Biochemist: The target is a MaoC-like domain-containing protein from Sphingomonadales: MIAQSVRFDDFGALEALTGTDFGDWGSALEITQDMVDRFADLSGDHQWIHVDPEKARRESPFGGPVAHGMLVLSVIPSIMPANRWVVTGHGTAVNYGSDGLRFVSPVPVGMRIHARSRLAAVARHAKGTMITIEIAVHGVGNEKPAMLYRAQVLYIGKPA

The starting nanobody, numbered sequentially along its chain, is: QVQLQQSGGGLVQAGGSLRLSCAASGRTSSIGAFGWFRQAPGKEREFVGGILWSGGSTTYADSVRGRFTISRDDAKATVYLQMNSLKPEDTAVYYCATFTFEYVSGKYGVTTIWGQGTQVTVSS

This is the structural model for those sequences.
């Protein structure tokens, strides 16, 4: 797919992109027990609702093991769609932060998830241009999202 | 602390209905979910259904789906289990549980408080 270039400092072009609905779905990823167990080891979060499938089926309000919410956030790079546009002209792009993250419903182990996104906001920043990308993560075939995330990226111009 | 008080059990004929209640008191603002579970004599406790407090999403075990419905009253911090089309195999002690999810120093803690249990007996 050939993406269209939009300069980081062309606020008119960037704002024009904010008026659209969510784009196409990215690649699907199956959340497996192995992934959850490895994330538990990495993060130190070994809560039984994630890593003890038999107990989770007996005692969890989710009826079985579920992924860490933070694991779902962490795999976004694997499930993001390709954008129809790419930002150019900057020197660096910084993962600035977020102004919103909501875990809307559990992601059971075994679920396939995918994401779609839209450009939600563009703002001037003292160091450049900040964009906000709204990302909706769903189980494949599920109308309601499992997670809503607003990623902030700061584009900084090249040094003089 | 959260305390749970269950009510609504009893004896009913097959095909009948019962409504169980689970009322939470104490520090109820910290509740993240409620669950319904049951244990028949000589069997392990099994999941019946659950409800997330934020958003109200529900999940049901296959054995009860379509027959049992979970609802809630936010003002009373109370959940209900409406049990319709009851079968003798639904006979069990039913437990509600509340789940508090706490985020401390980068880790989630899960605290579970169980209700006292209520007997449901379905006669043929």
């Amino acid at each position: 797919m050939i993406a269209q270039s939009v300069r980081f400092d062309d606020f008119g072009a960037l704002e024009a992109l904010t008026g659209t609905d969510f784009g196409d779905w990215g690649s699907a990823l199956e959340i497996t027990q192995d992934m959850v167990d490895r994330f538990a080891d990495l993060s130190g979060d070994h809560q039984w609702i994630h890593v003890d499938p038999e107990k989770a089926r007996r005692e969890s309000p989710f009826g079985g093991p579920v992924a860490h919410g933070m694991l779902v956030l962490s795999v976004i790079p694997s499930i993001m769609p390709a954008n129809r546009w790419v930002v150019t002209g900057h020197g660096t792009a910084v993962n600035y932060g977020s102004d919103g993250l909501r875990f809307v419903s559990p992601v059971p182990v075994g679920m396939r998830i995918h994401a779609r996104s839209r450009l939600a906001a563009v703002a001037r920043h003292a160091k450049g241009t900040m964009i906000t990308i709204e990302i909706a993560v769903h189980g494949v075939g599920n109308e309601k999202p499992a997670m809503l995330y607003r990623a902030q990226v700061l584009y900084i111009g090249k040094p003089a | 602390q959260v305390q749970l008080q269950q009510s609504g059990g009893g004896l009913v004929q097959a095909g009948g209905s019962l409504r169980l209640s689970c009322a939470a008191s104490g520090r109820t603002s910290s509740i993240g979910a409620f669950g319904w579970f049951r244990q028949a004599p000589g069997k392990e406790r099994e999941f019946v259904g659950g409800i997330l407090w934020s958003g109200g999403s529900t999940t049901y075990a296959d054995s009860v789906r379509g027959r049992f419905t979970i609802s809630r009253d936010d003002a009373k911090a109370t959940v209900y289990l409406q049990m319709n089309s009851l079968k003798p195999e639904d006979t069990a002690v039913y437990y509600c549980a509340t789940f508090t999810f706490e985020y401390v120093s980068g880790k989630y803690g899960v605290t579970t408080i169980w209700g006292q249990g209520t007997q449901v007996t379905v006669s043929s």

Structural biologist: Every structure and outcome here comes from a prediction model, with nothing measured in a lab.

Biochemist: Does Y108E, in CDR3, leave the binder's predicted affinity intact?

Structural biologist: It actually increases, making this the current lead. The tyrosine only grazes target D45 and Q47. Glutamate hydrogen-bonds to target H50 and the G69 backbone, rests against H68, and bonds to D45 through its own backbone. These polar contacts seem to outweigh having two acids close together.

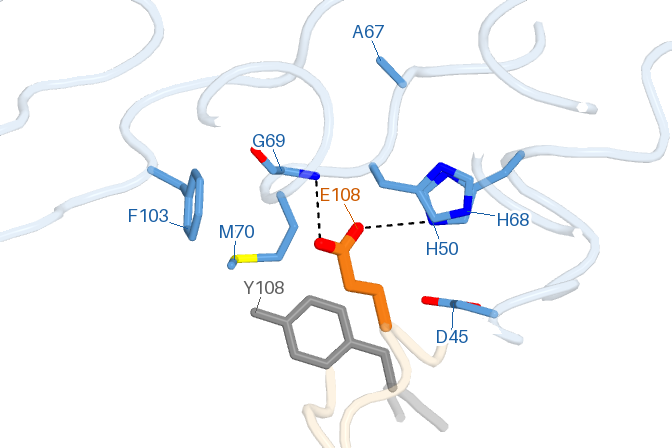
Y108E near target D45, H50, H68 and G69, with the old side chain gray, the new one orange and target residues blue. In every panel, a dashed line is a polar contact in that particular model; the discussion ignores those that don't recur across predictions.

Biochemist: Weaker or stronger in the model: the binder with G50L+L52V+E108R?

Structural biologist: Far weaker, with no reliable placement on the target. In the lead, CDR2's L52 lies against target S105 and P106, and its G50 skims P61. Enlarging the glycine, trimming the leucine or reversing the charge at 108 could each be responsible.

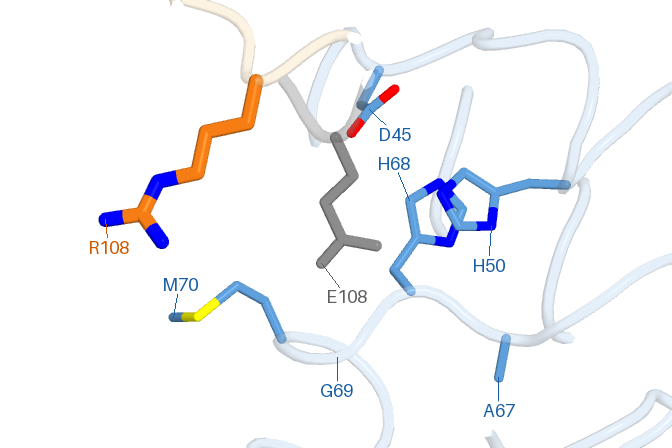
E108R near target D45, H50, H68 and G69.

Biochemist: I'm curious whether V110P is predicted to hold the target more firmly than the current lead does.

Structural biologist: Yes, more firmly, so it stays. Proline covers target W48 and I49 as valine does, while the binder's E102 and E108 gain backbone hydrogen bonds to target Q47 and W48. Proline restricts the backbone and may settle CDR3 into a suitable shape.

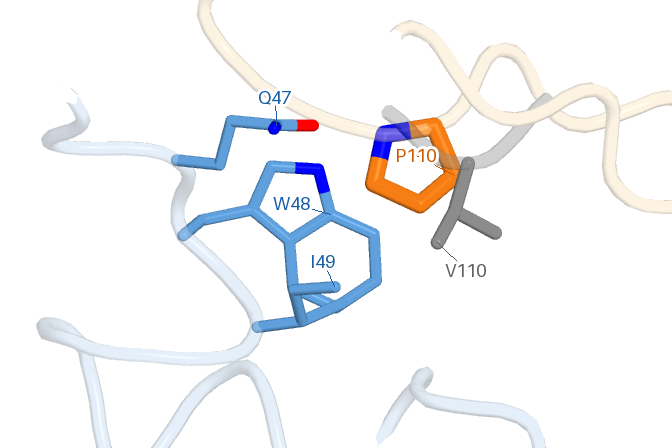
V110P beside target Q47, W48 and I49.

Biochemist: Tell me plainly whether K107D helps or harms predicted binding.

Structural biologist: Neither, really, and lysine remains. Both side chains merely brush target Q47, which probably explains why reversing this CDR3 charge matters little, even though binder E102 loses its bond to Q47.

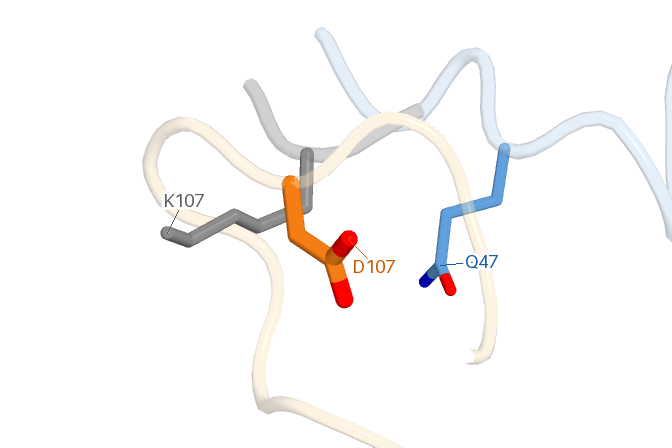
K107D beside target Q47.

Biochemist: Does K107L preserve the computed affinity?

Structural biologist: Yes, it is intact, and the lead stands. Leucine is equally remote from target Q47, though binder P110 picks up a backbone hydrogen bond to target W48. Position 107 appears to tolerate positive, negative and nonpolar side chains.

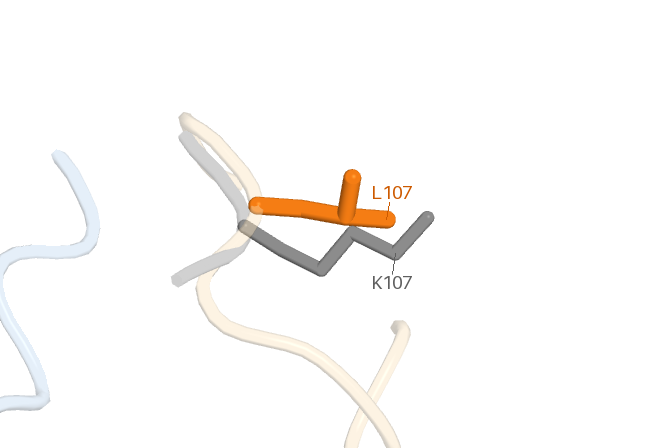
K107L, with no target residue close enough to draw.

Biochemist: Is the binder with T59N+P110E modelled as weaker or stronger?

Structural biologist: Weaker, so both are dropped. In CDR2, asparagine turns a glancing contact into hydrogen bonds with the backbone of target F62 and G63. Glutamate bonds to target W48 but gives up proline's contact with I49. The binder shifts, and its A33, F47 and F101 leave target P61. The new bonds may not repay that lost nonpolar packing.

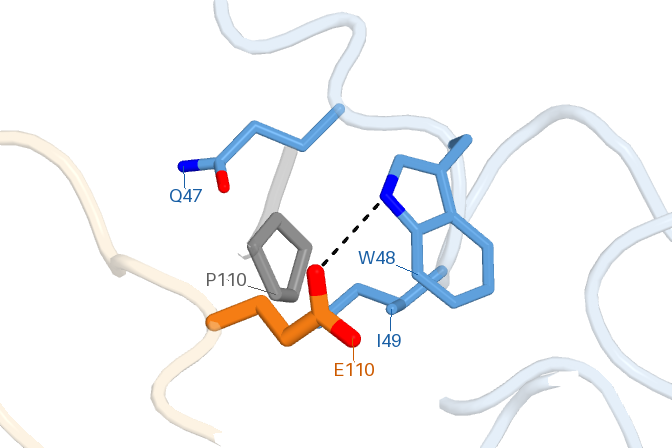
P110E beside target Q47, W48 and I49.

Biochemist: Would you expect G32A+F34M+S57L to grip the target more firmly than the current lead?

Structural biologist: Yes, and all three carry forward. In CDR1, alanine reaches target P106 where glycine has no stable contact, while position 34 stays marginal. CDR2's residue 57 leaves target S105 and only skirts M111 and N142. The binder shifts, bringing its L52 onto target P106 and P108 while losing some contact with P61 and F62. Covering those two new prolines may help, but no single replacement can take the credit.

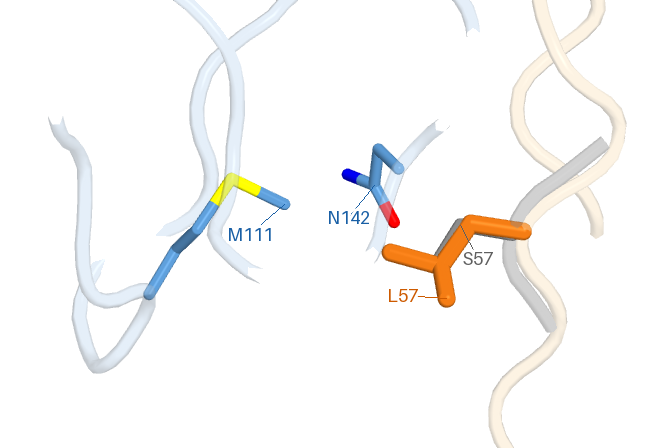
S57L near target M111 and N142, with the old binder laid onto the new pose.

Biochemist: Does G109L help or harm binding in the prediction?

Structural biologist: It harms, so the lead keeps glycine. Both residues hardly reach target Q47, and with leucine, neighboring binder E108 loses its backbone bond to target W48. In this design, the bulk seems to disturb CDR3 without earning a contact of its own.

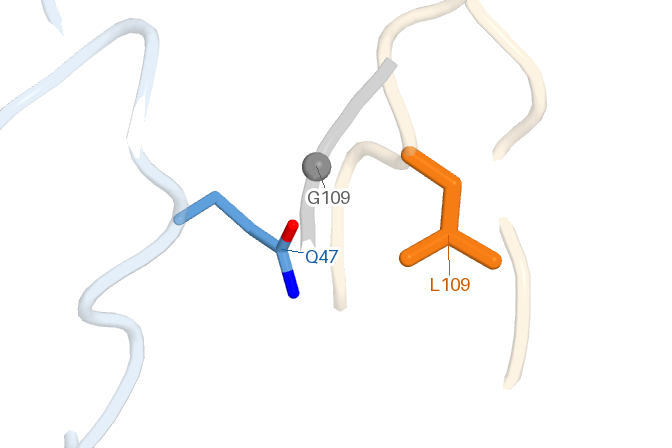
G109L near target Q47, with the old binder laid onto the new pose.

Biochemist: Does predicted affinity survive F99L?

Structural biologist: Yes, about unchanged, so the lead stays. This CDR3 leucine keeps phenylalanine's contacts with target P61 and F62 and adds I49, while binder L52 slips off target P106. An aromatic ring appears unnecessary here.

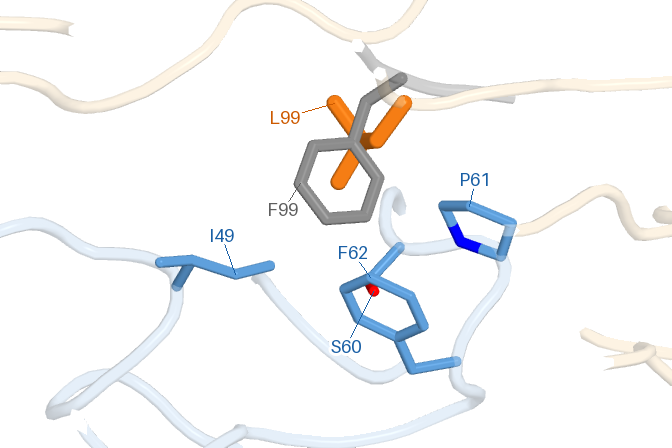
F99L among target I49, S60, P61 and F62.

Biochemist: With A97I, is computed binding weaker or stronger?

Structural biologist: Far weaker, and the replacement is discarded. Alanine, at the base of CDR3, scarcely meets target P61, whereas isoleucine presses against E59. Meanwhile binder A32 and F101 lose target P106, and binder L52 loses P108. The branched side chain may lever the binder off that patch.

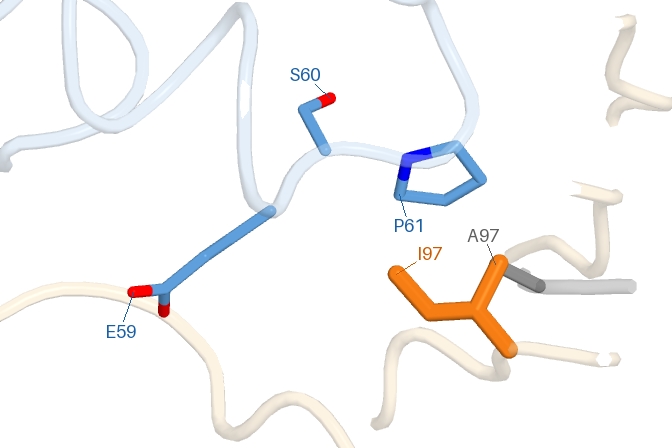
A97I near target E59, S60 and P61.

Biochemist: I'd like your view on whether M34R+P110K holds the target more firmly in the model.

Structural biologist: No, far less firmly, and no convincing complex forms. The lead keeps its P110 against target W48 and I49, which lysine may suit poorly. Position 34 hardly contacts the target and usually faces a nanobody's core, where arginine could be disruptive. Either might explain the result.

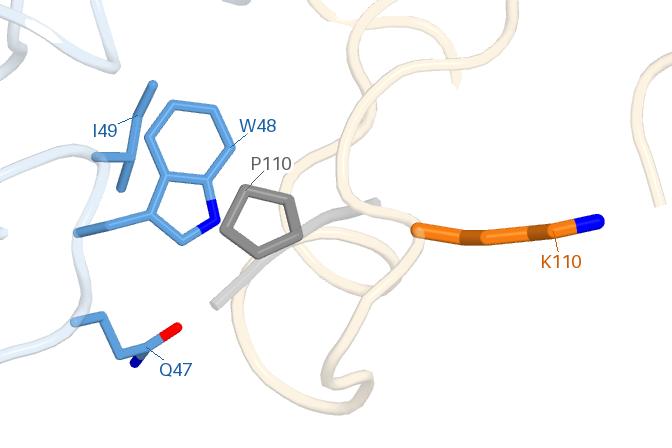
P110K near target Q47, W48 and I49, with the variant laid onto the earlier design's pose.

Biochemist: Plainly, is S54A+G55V predicted to help or harm?

Structural biologist: It helps and becomes the current lead. These CDR2 positions go from grazing the target to resting on it, alanine on target V104 and valine on target S105 and K144. The added nonpolar contact plausibly outweighs binder R72 now sitting near the similarly charged K144.

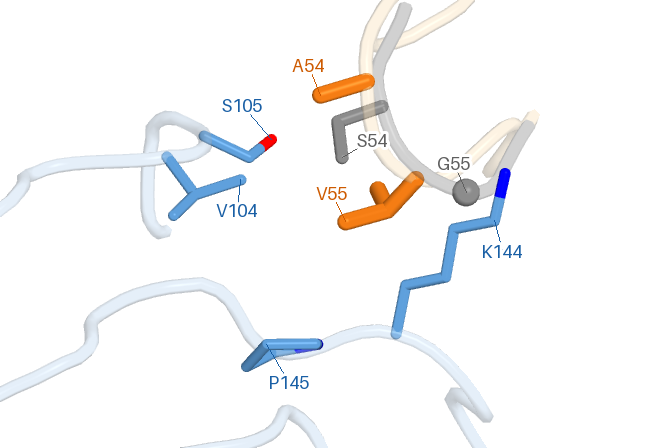
S54A+G55V beside target V104, S105, K144 and P145.

Biochemist: Does T98I+V104I, in the binder's CDR3, leave modelled affinity intact?

Structural biologist: Yes, but without a gain, so neither is adopted. Position 98 remains at the fringe of target P61. Binder 104 loses its contact with target Q47, while binder F99 adds target W48 and S60, perhaps evening things out.

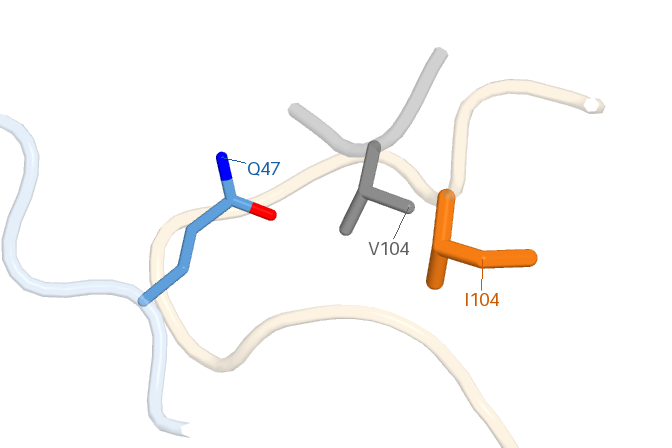
Binder V104I near target Q47.

Biochemist: Weaker or stronger, by prediction: the binder with F99L+G109L?

Structural biologist: Stronger, and the pair joins the lead. Binder L99 retains target I49 and P61, and L109 now leans on Q47. Binder F37 and F47 gain target P61, and binder F101 moves from P106 to I49, although two backbone bonds to target W48 disappear. Singly, on an earlier lead, F99L is neutral and G109L harmful. The benefit may therefore depend on pairing them, or on the intervening CDR2 replacements.

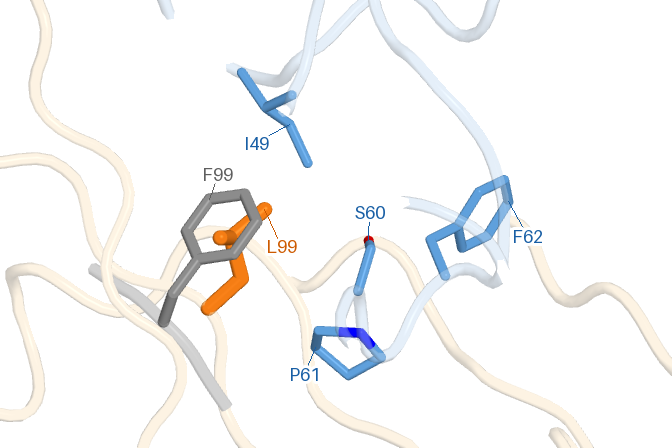
F99L among target I49, S60, P61 and F62.

Biochemist: I wonder whether V104I+S105G in the binder is expected to secure the target more firmly.

Structural biologist: No, just as firmly, leaving the lead unchanged. Neither CDR3 position has a lasting target contact before or after. Binder E108 regains contacts with target D45, H50 and H68 that have lapsed in the lead, but they bring no clear benefit.

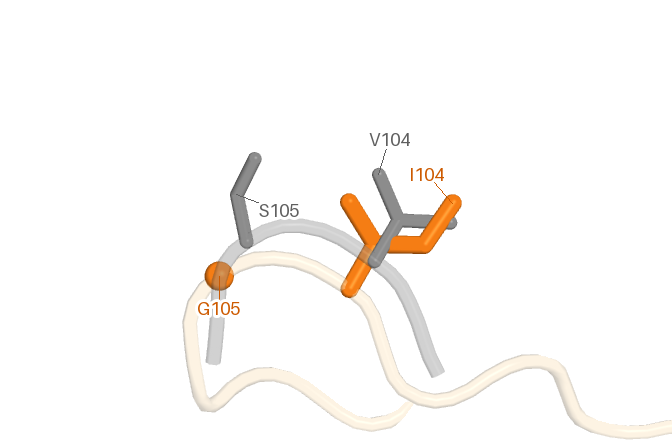
Binder V104I+S105G, with no target residue close enough to draw.

Biochemist: Does L99V help or harm computed binding?

Structural biologist: It harms, so leucine stays. Valine still meets target I49 and P61 and adds F62, but binder F37 and F47 lose target P61, and binder L57 loses F62. The shorter side chain may seat this target loop less well against the framework.

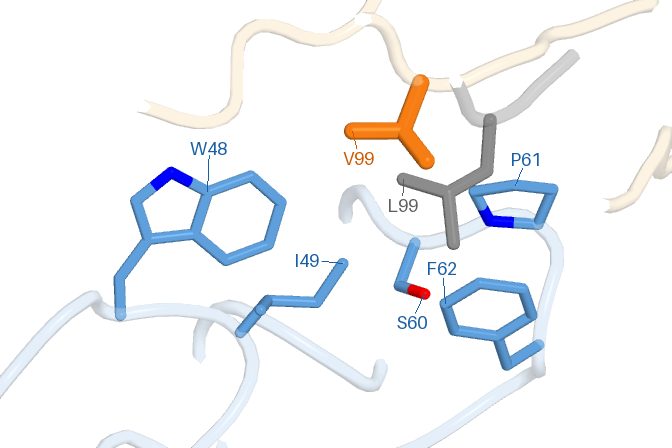
L99V among target W48, I49, S60, P61 and F62.

Biochemist: Which design is best overall?

Structural biologist: The one carrying G32A+F34M+S54A+G55V+S57L+F99L+Y108E+G109L+V110P, predicted to bind far better than the start: QVQLQQSGGGLVQAGGSLRLSCAASGRTSSIAAMGWFRQAPGKEREFVGGILWAVGLTTYADSVRGRFTISRDDAKATVYLQMNSLKPEDTAVYYCATLTFEYVSGKELPTTIWGQGTQVTVSS

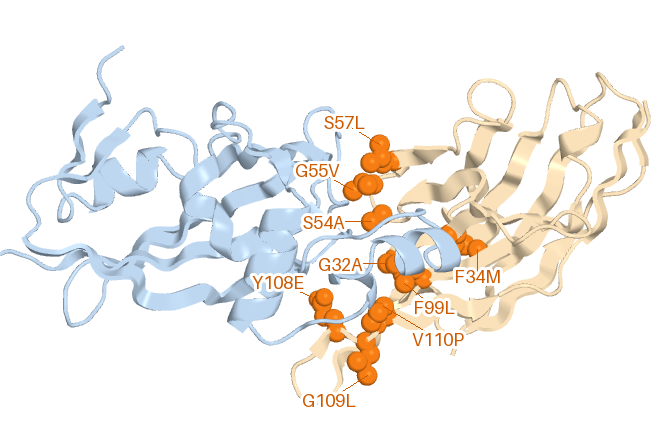
The final complex, with the target pale blue, the binder pale orange and side chains that differ from the start as orange spheres.

Biochemist: What does this target want from a binder?

Structural biologist: The predictions favor mostly nonpolar coverage of three patches. The target's stretch from R58 to G63, especially P61 and F62, takes the framework aromatics F37, F47 and W114, along with binder L57, T59 and L99. Target Q47, W48 and I49 take CDR3's F101, L109 and a rigid P110. The patch around target V104, P106 and P108 takes small or aliphatic side chains at binder 32, 52, 54 and 55.

On the binder, the predictions also favor glutamate over tyrosine at 108, though its contacts don't persist in the final model, while 107 is permissive. They argue against bulk at 97 and against shortening 99 to valine, and leucine at 109 pays off only in context. Charges at 34 or 110 and arginine at 108 are suspect too, although each appears only alongside other replacements.